Scientist: Our target is a bacterial DUF4352 domain-containing protein, and the surface our nanobody binder covers consists mostly of strands, with adjoining loops.

The target reads: MAGLLTLAAAFTISGCATGYTPKNAPPSFACVAEANLEKIVCPEAELTEFSCSFKRYEGVDTLHFKVGLKNKSNKDQRYRVHIFLDNGKAVGGLIPDLIKKGLVKPGQTATFVYPVMDMPMQPKSVILRVSALTD

The starting nanobody, numbered sequentially along its chain, reads: QVQLQESGGGLVQPGGSLRLSCAASGGTVNTGVMSWVRQAPGEGREWVSSIFSPDGAIFYADSVKGRFTIARDNVKNTLYLLMDSLKSDDTAVYYCAKSNDDGRTFTYAHWGQGTQVTVSS

This is the structural model for those sequences.
Amino acid sequence: MAGLLTLAAAFTISGCATGYTPKNAPPSFACVAEANLEKIVCPEAELTEFSCSFKRYEGVDTLHFKVGLKNKSNKDQRYRVHIFLDNGKAVGGLIPDLIKKGLVKPGQTATFVYPVMDMPMQPKSVILRVSALTD
Amino acid sequence: QVQLQESGGGLVQPGGSLRLSCAASGGTVNTGVMSWVRQAPGEGREWVSSIFSPDGAIFYADSVKGRFTIARDNVKNTLYLLMDSLKSDDTAVYYCAKSNDDGRTFTYAHWGQGTQVTVSS
Repeated sequence: MAGLLTLAAAFTISGCATGYTPKNAPPSFACVAEANLEKIVCPEAELTEFSCSFKRYEGVDTLHFKVGLKNKSNKDQRYRVHIFLDNGKAVGGLIPDLIKKGLVKPGQTATFVYPVMDMPMQPKSVILRVSALTD
Repeated sequence: QVQLQESGGGLVQPGGSLRLSCAASGGTVNTGVMSWVRQAPGEGREWVSSIFSPDGAIFYADSVKGRFTIARDNVKNTLYLLMDSLKSDDTAVYYCAKSNDDGRTFTYAHWGQGTQVTVSS
């Protein structure tokens, strides 16, 4: 769908304030320019990955955020991720999610990938917030 | 269905204070993610603050940290934003938003109509 919609989207690829689209993006890319990224990461975590890709999701090319976190604390941790985009969309969740028993152990790294529904383009700005859950 | 209604906006002098309210119905303020988001004229939406459930974790944008306080009242089913030390840059329409939530991913599915805050210098 997003690839098929590139027939219409091809009109604007080369010059507007639009960033990457499924047609022109590398397999993995910086989600936004550094100046347009606000990071709020709890002291219990180190952000080891924040990158983007377009992948098929429910039949269409869709923006995915990849988030990697390393546990810098001396306790097992579960993290909450909140990603807020300039167009009012937001995605996020838990690392690990609630259906998993295991936690991120001290010194361990965990990653998760968040698709953004109806997002066939790179965002203009992003706020990434990571917090550790309290018992 | 979840409905959100903001109130408490108004005109205030720099350095002044306001309390915004967001009354919820059809859902509760103590589930999912409850947030304040603001939009100044001609600008995109700016996230202000969130309170997460069930753990109650609270977060603020750097631009408001130390001046604004998010709170919720489970009895009145109402989310609040207490704004102190207001500056002209805080002039915006303030929206209440609630996630569609679970434990995997979320998006803001429910939005209020907004309440205008104007800080005149």

Colleague: Every structure and outcome here is computed, with no measured affinity behind it. Each mutant is compared with the baseline, the best design so far.

Scientist: Tell me if D55W, in the binder's CDR2 loop, compromises binding.

Colleague: The starting design has no reliable pose, so D55's partners are unknown. Yes, predicted binding is compromised. The mutant cannot be placed reliably either, leaving the cause open.

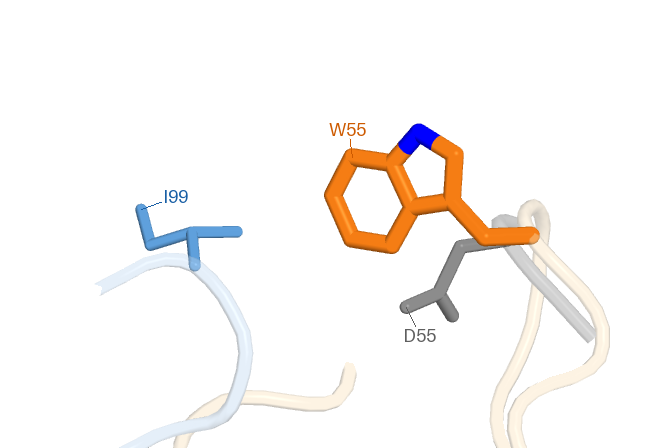
D55W near target I99, with the old binder overlaid on the new pose, the old side chain gray, the new orange and target residues blue. The close-ups each come from a single predicted structure, whose polar contacts are dashed; the text counts only contacts that most of the models share.

Scientist: F106S, in CDR3: keep or toss, binding-wise?

Colleague: F106's contacts are equally uncertain. Toss; modelled binding worsens. Serine removes an aromatic ring, but no dependable pose shows what that costs.

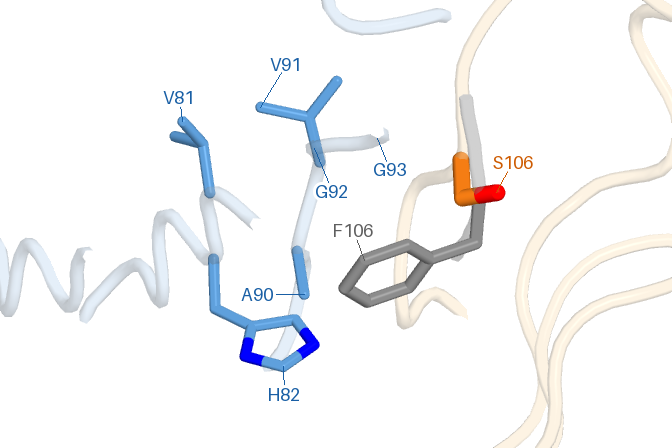
F106S beside target H82, A90, V91 and G92.

Scientist: What happens to affinity when G103L goes into CDR3?

Colleague: The glycine has no contacts we can trust. Predicted affinity rises, and G103L joins the baseline. Leucine makes no consistent contact with the target, so it may help by restricting a flexible loop.

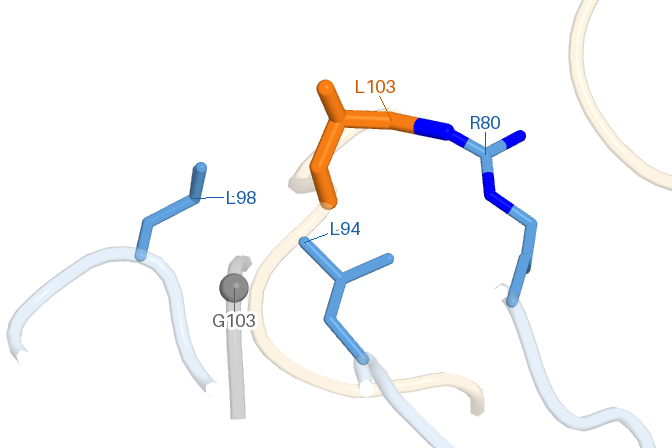
G103L with target R80, L94 and L98.

Scientist: Does V33L, in CDR1, strengthen the binder's hold?

Colleague: V33 just grazes target F84. No, computed binding gets weaker, and the pose becomes uncertain. Perhaps the longer leucine fits poorly beside that ring.

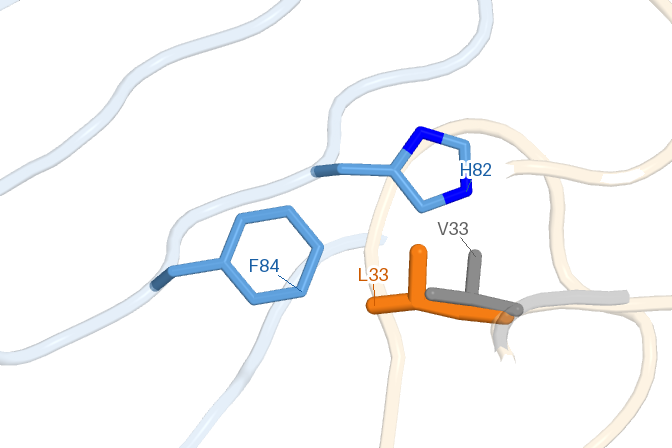
V33L overlaid on the baseline pose, near target H82 and F84.

Scientist: Tell me if T105N, in CDR3, compromises binding.

Colleague: T105 has no regular partner on the target. Even so, binding is predicted to suffer. The mutant has no trustworthy pose, and contacts do not explain the loss.

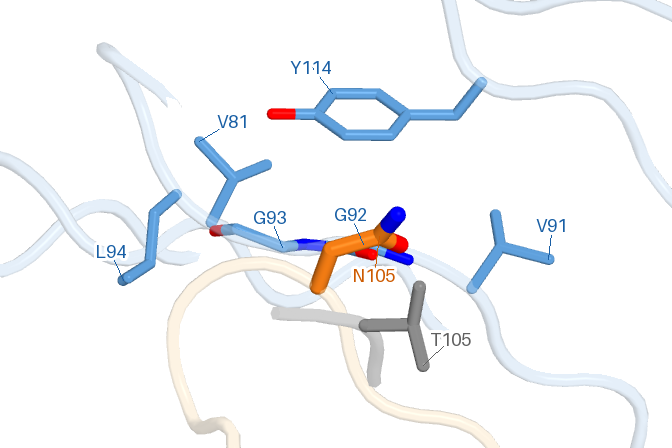
T105N overlaid on the baseline pose, near target G92, G93 and L94.

Scientist: Keep or toss F106I?

Colleague: In this baseline, F106 rests against target A90. Toss; predicted binding worsens sharply, and the binder's placement becomes unclear. Isoleucine is hydrophobic too, which suggests that shape matters here.

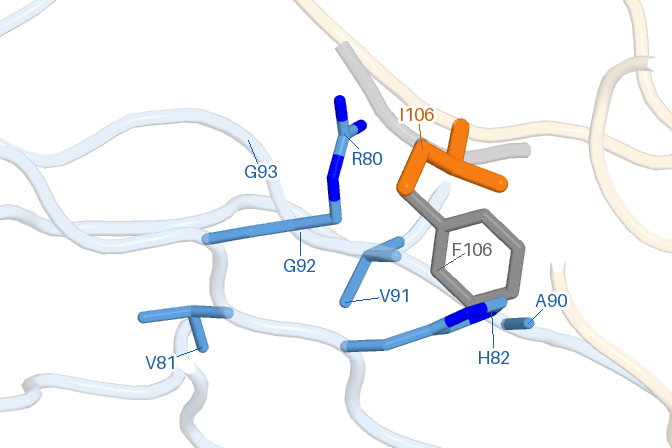
F106I among target H82, A90, V91 and G92.

Scientist: What happens to affinity with F106M?

Colleague: This swaps the same ring on target A90 for a flexible chain. Expected affinity falls steeply, with no dependable pose. Methionine can bend, but apparently cannot stand in for a flat aromatic face.

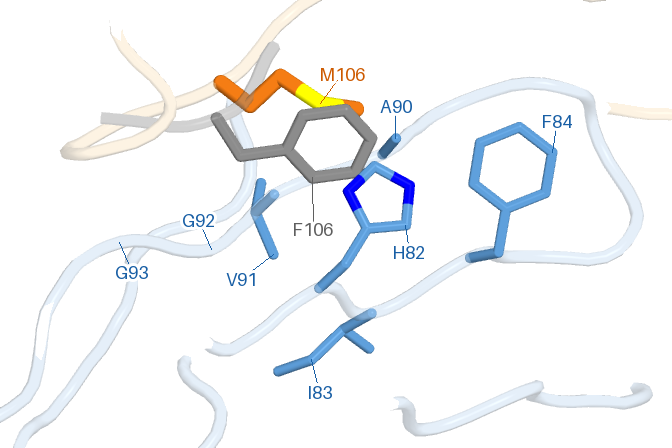
F106M with target H82, F84 and A90.

Scientist: Does F106V/Y108F, both in CDR3, tighten the hold?

Colleague: F106 lies on target A90, while the binder's Y108 brushes target G88. No, modelled binding gets much weaker. Neither new side chain can be placed with confidence. Losing F106's ring is a plausible cause, though the two effects are not separated.

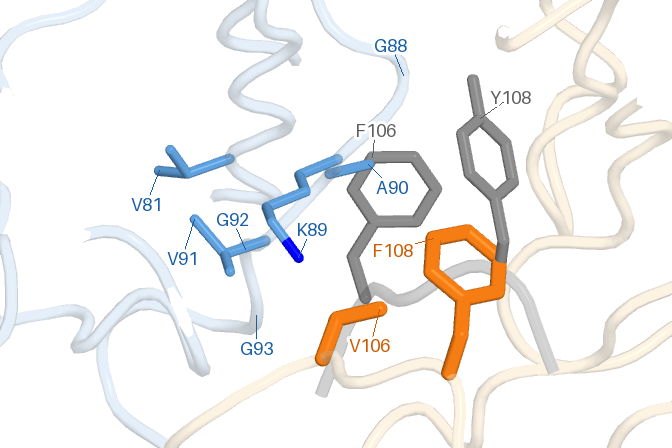
F106V/Y108F near target G88, K89, A90 and G92.

Scientist: Tell me if S50L/F59L, in CDR2, compromises binding.

Colleague: S50 has no stable contact, and F59 leans on target I127. The pair strengthens predicted binding, so both join G103L in the baseline. L50 now meets target F84, and L59 touches target I40 as well as I127. Better hydrophobic coverage of these strands probably helps, but neither substitution can take sole credit.

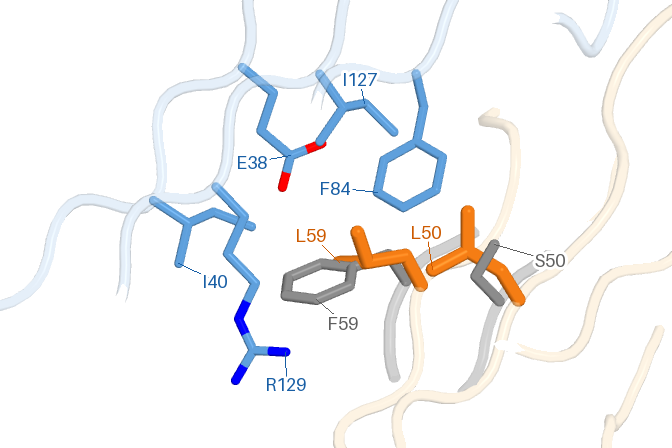
S50L/F59L with target I40, F84 and I127.

Scientist: F52R, also in CDR2: keep or toss?

Colleague: F52 nestles against target H82, F84 and R129. Toss; computed binding is far worse, and the pose is unresolved. Arginine likely sacrifices ring packing while bringing positive charge toward target R129.

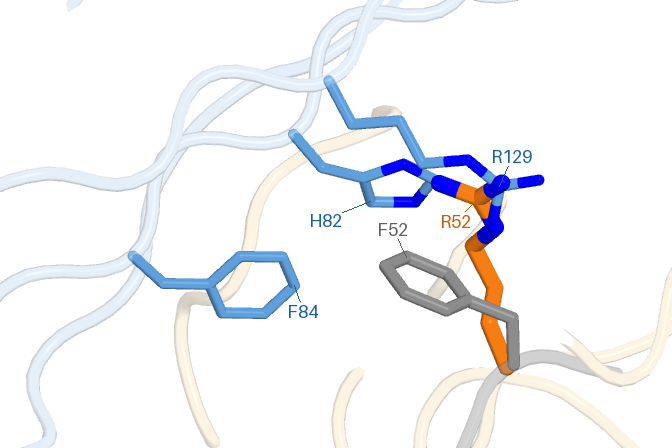
F52R overlaid on the baseline pose, beside target H82, F84 and R129.

Scientist: What happens to affinity when F52Y/R104V is introduced?

Colleague: F52 has those same partners, and R104, in CDR3, lies along target loop residues L98 and I99. Predicted affinity drops heavily, leaving no reliable pose. The added hydroxyl might crowd the site, or valine might fall short of the loop; the pair cannot tell us which.

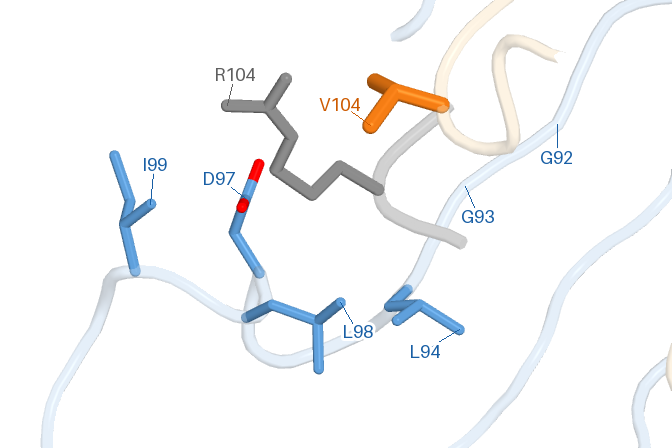
R104V, from F52Y/R104V, near target D97, L98 and I99.

Scientist: Does L50Y strengthen the grip?

Colleague: L50 sits against target F84. No, binding is expected to be far weaker, and the model cannot settle on a placement. Tyrosine may be too bulky for a space that suits leucine.

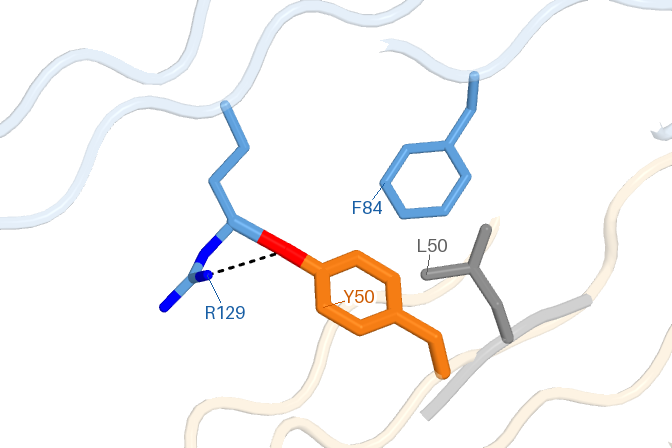
L50Y beside target F84 and R129.

Scientist: Tell me if L50V/F106Y compromises binding.

Colleague: L50 touches target F84. In this baseline F106 spans target H82, F84, A90, V91 and G92, with a backbone-to-backbone hydrogen bond to G92. Yes, predicted binding is badly compromised. Y106 keeps that bond but packs only against H82 and G92, V50 has no lasting contact, and binder V33 loses target F84. Uncovering F84 may explain the drop, with either substitution potentially contributing.

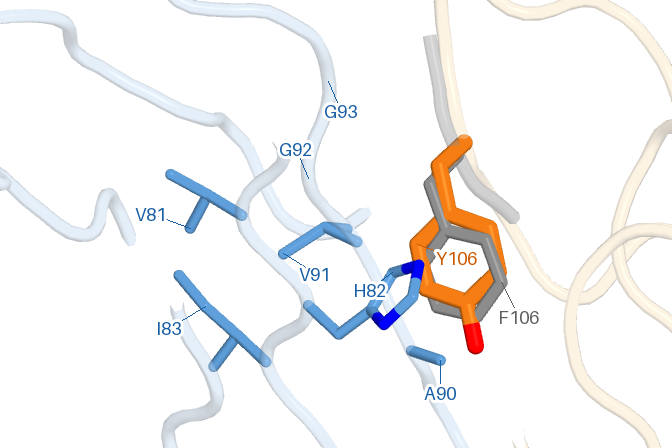
F106Y, from L50V/F106Y, with target H82, A90 and G92.

Scientist: F106T: keep or toss?

Colleague: Again we replace the ring spanning that patch around target F84 and A90. Toss; modelled binding worsens. Threonine hydrogen-bonds to target R80 and the V81 backbone, pairs its backbone with V91 and G92, and packs against H82, V91 and G92. However, it misses F84 and A90. Binder W47 also loses its backbone bond to target D86, and binder R104 loses target L98. The new polar bonds apparently cannot repay those losses.

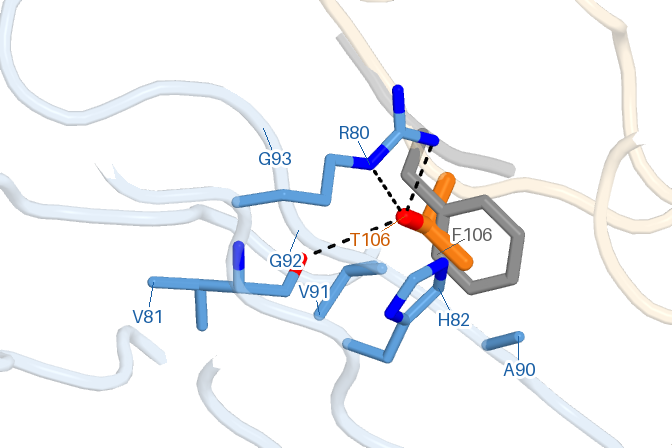
F106T among target R80, V81, H82, V91 and G92.

Scientist: What does A57W/F106S do to affinity?

Colleague: A57, in CDR2, only skims target R129, while F106 covers its patch from H82 to G92. Computed affinity falls a long way, with no credible pose. F106S alone is unfavorable in the starting design, so it probably contributes; tryptophan's effect is unknown.

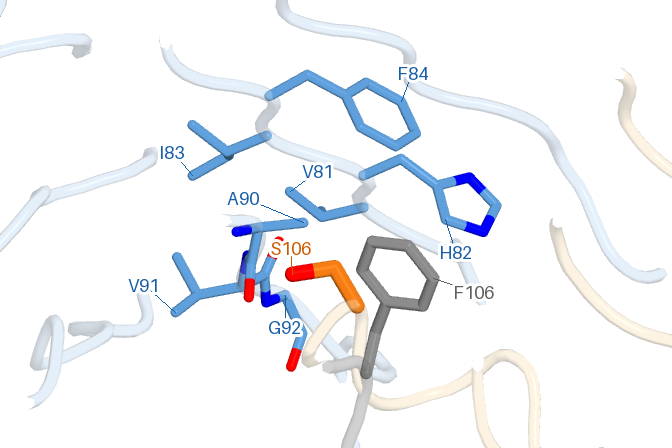
F106S, from A57W/F106S, overlaid on the baseline pose near target H82, F84 and A90.

Scientist: Does G32D, in CDR1, strengthen the hold on the target?

Colleague: G32 makes no persistent contact. Yes, predicted binding strengthens greatly, and G32D enters the baseline. Aspartate forms a salt bridge with target R80, and both hydrogen-bonds to and packs against target H82. The gain likely comes from giving those side chains a complementary acidic partner where glycine offers none.

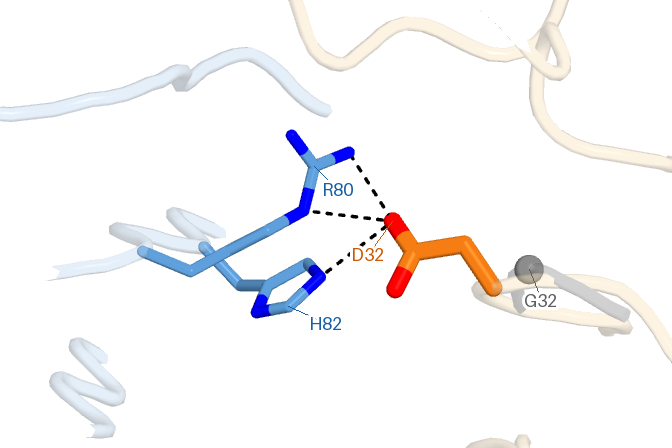
G32D beside target R80 and H82.

Scientist: Tell me if R104E compromises binding.

Colleague: R104 now has a salt bridge to target D97, besides lying against L98 and I99. Yes, expected binding declines. Glutamate touches target D97 and L98 and hydrogen-bonds to the L98 backbone, while binder L103 gains contact with target L94. But glutamate's negative charge sits near D97's, and repulsion in place of attraction probably outweighs those additions.

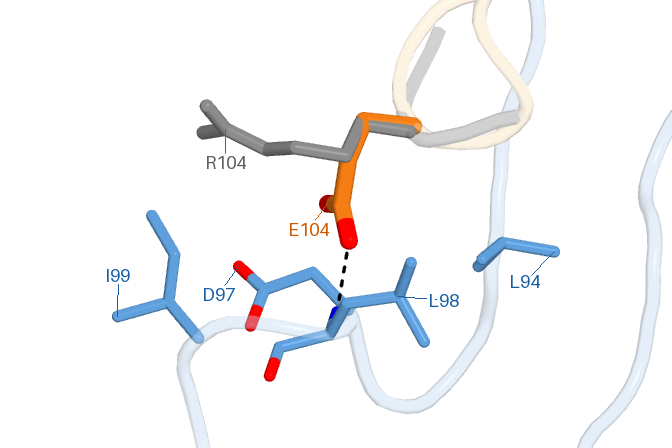
R104E with target L94, D97, L98 and I99.

Scientist: T105H: keep or toss, binding-wise?

Colleague: T105 lightly brushes target R80, G92 and G93. Either; predicted binding is about the same, so the baseline retains threonine. Histidine only grazes the two glycines, which may be why little changes, although binder L103 picks up packing against target R80.

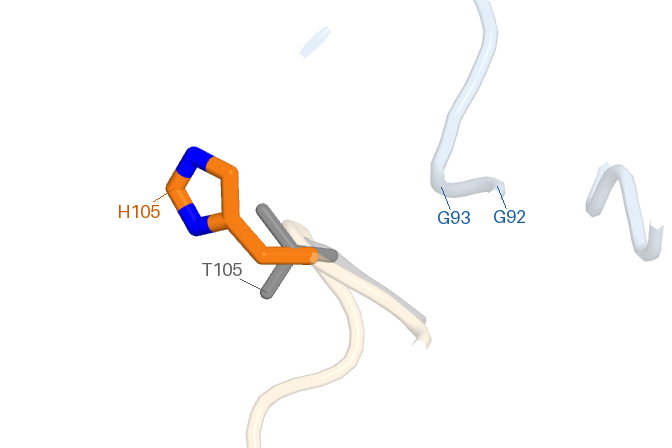
T105H near target G92 and G93.

Scientist: Which design comes out best overall?

Colleague: The one carrying G32D/S50L/F59L/G103L. Its predicted binding is far better than the starting design's, and its interface is modelled with confidence.

Its sequence is: QVQLQESGGGLVQPGGSLRLSCAASGGTVNTDVMSWVRQAPGEGREWVSLIFSPDGAILYADSVKGRFTIARDNVKNTLYLLMDSLKSDDTAVYYCAKSNDDLRTFTYAHWGQGTQVTVSS

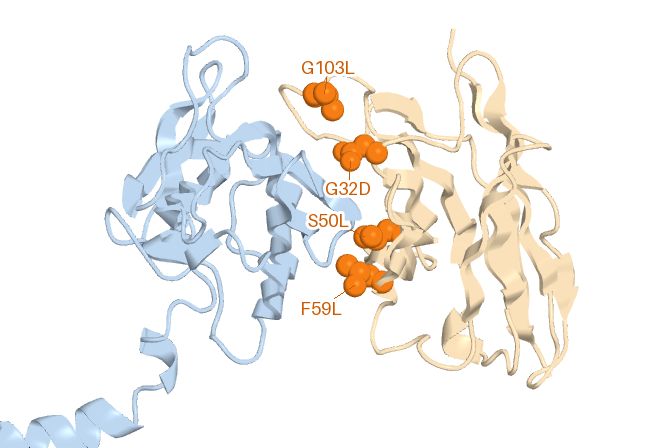
The whole complex, with the target pale blue, the binder pale orange and the G32D/S50L/F59L/G103L side chains as orange spheres.

Scientist: So what does this target want from a binder?

Colleague: The predictions favor a fitted hydrophobic cover over target F84, supplied by binder V33, L50, F52, F106 and Y108. They prefer phenylalanine at 52 and 106, and leucine at 50 together with L59 against target I40 and I127. The binder's framework takes part too, with V37 against target G88 and W47 bonded to the backbone of target D86.

Around that center, they favor complementary charges: binder D32 with target R80, binder D55 with target R129, and binder R104 with target D97. At binder position 103, whose backbone hydrogen-bonds to target R80, leucine beats glycine, while 105 accepts threonine or histidine but fares worse with asparagine.

They argue against replacing the binder's F106, even with another hydrophobic residue, against enlarging V33, L50 or D55, and against placing like charges beside target R129 or D97.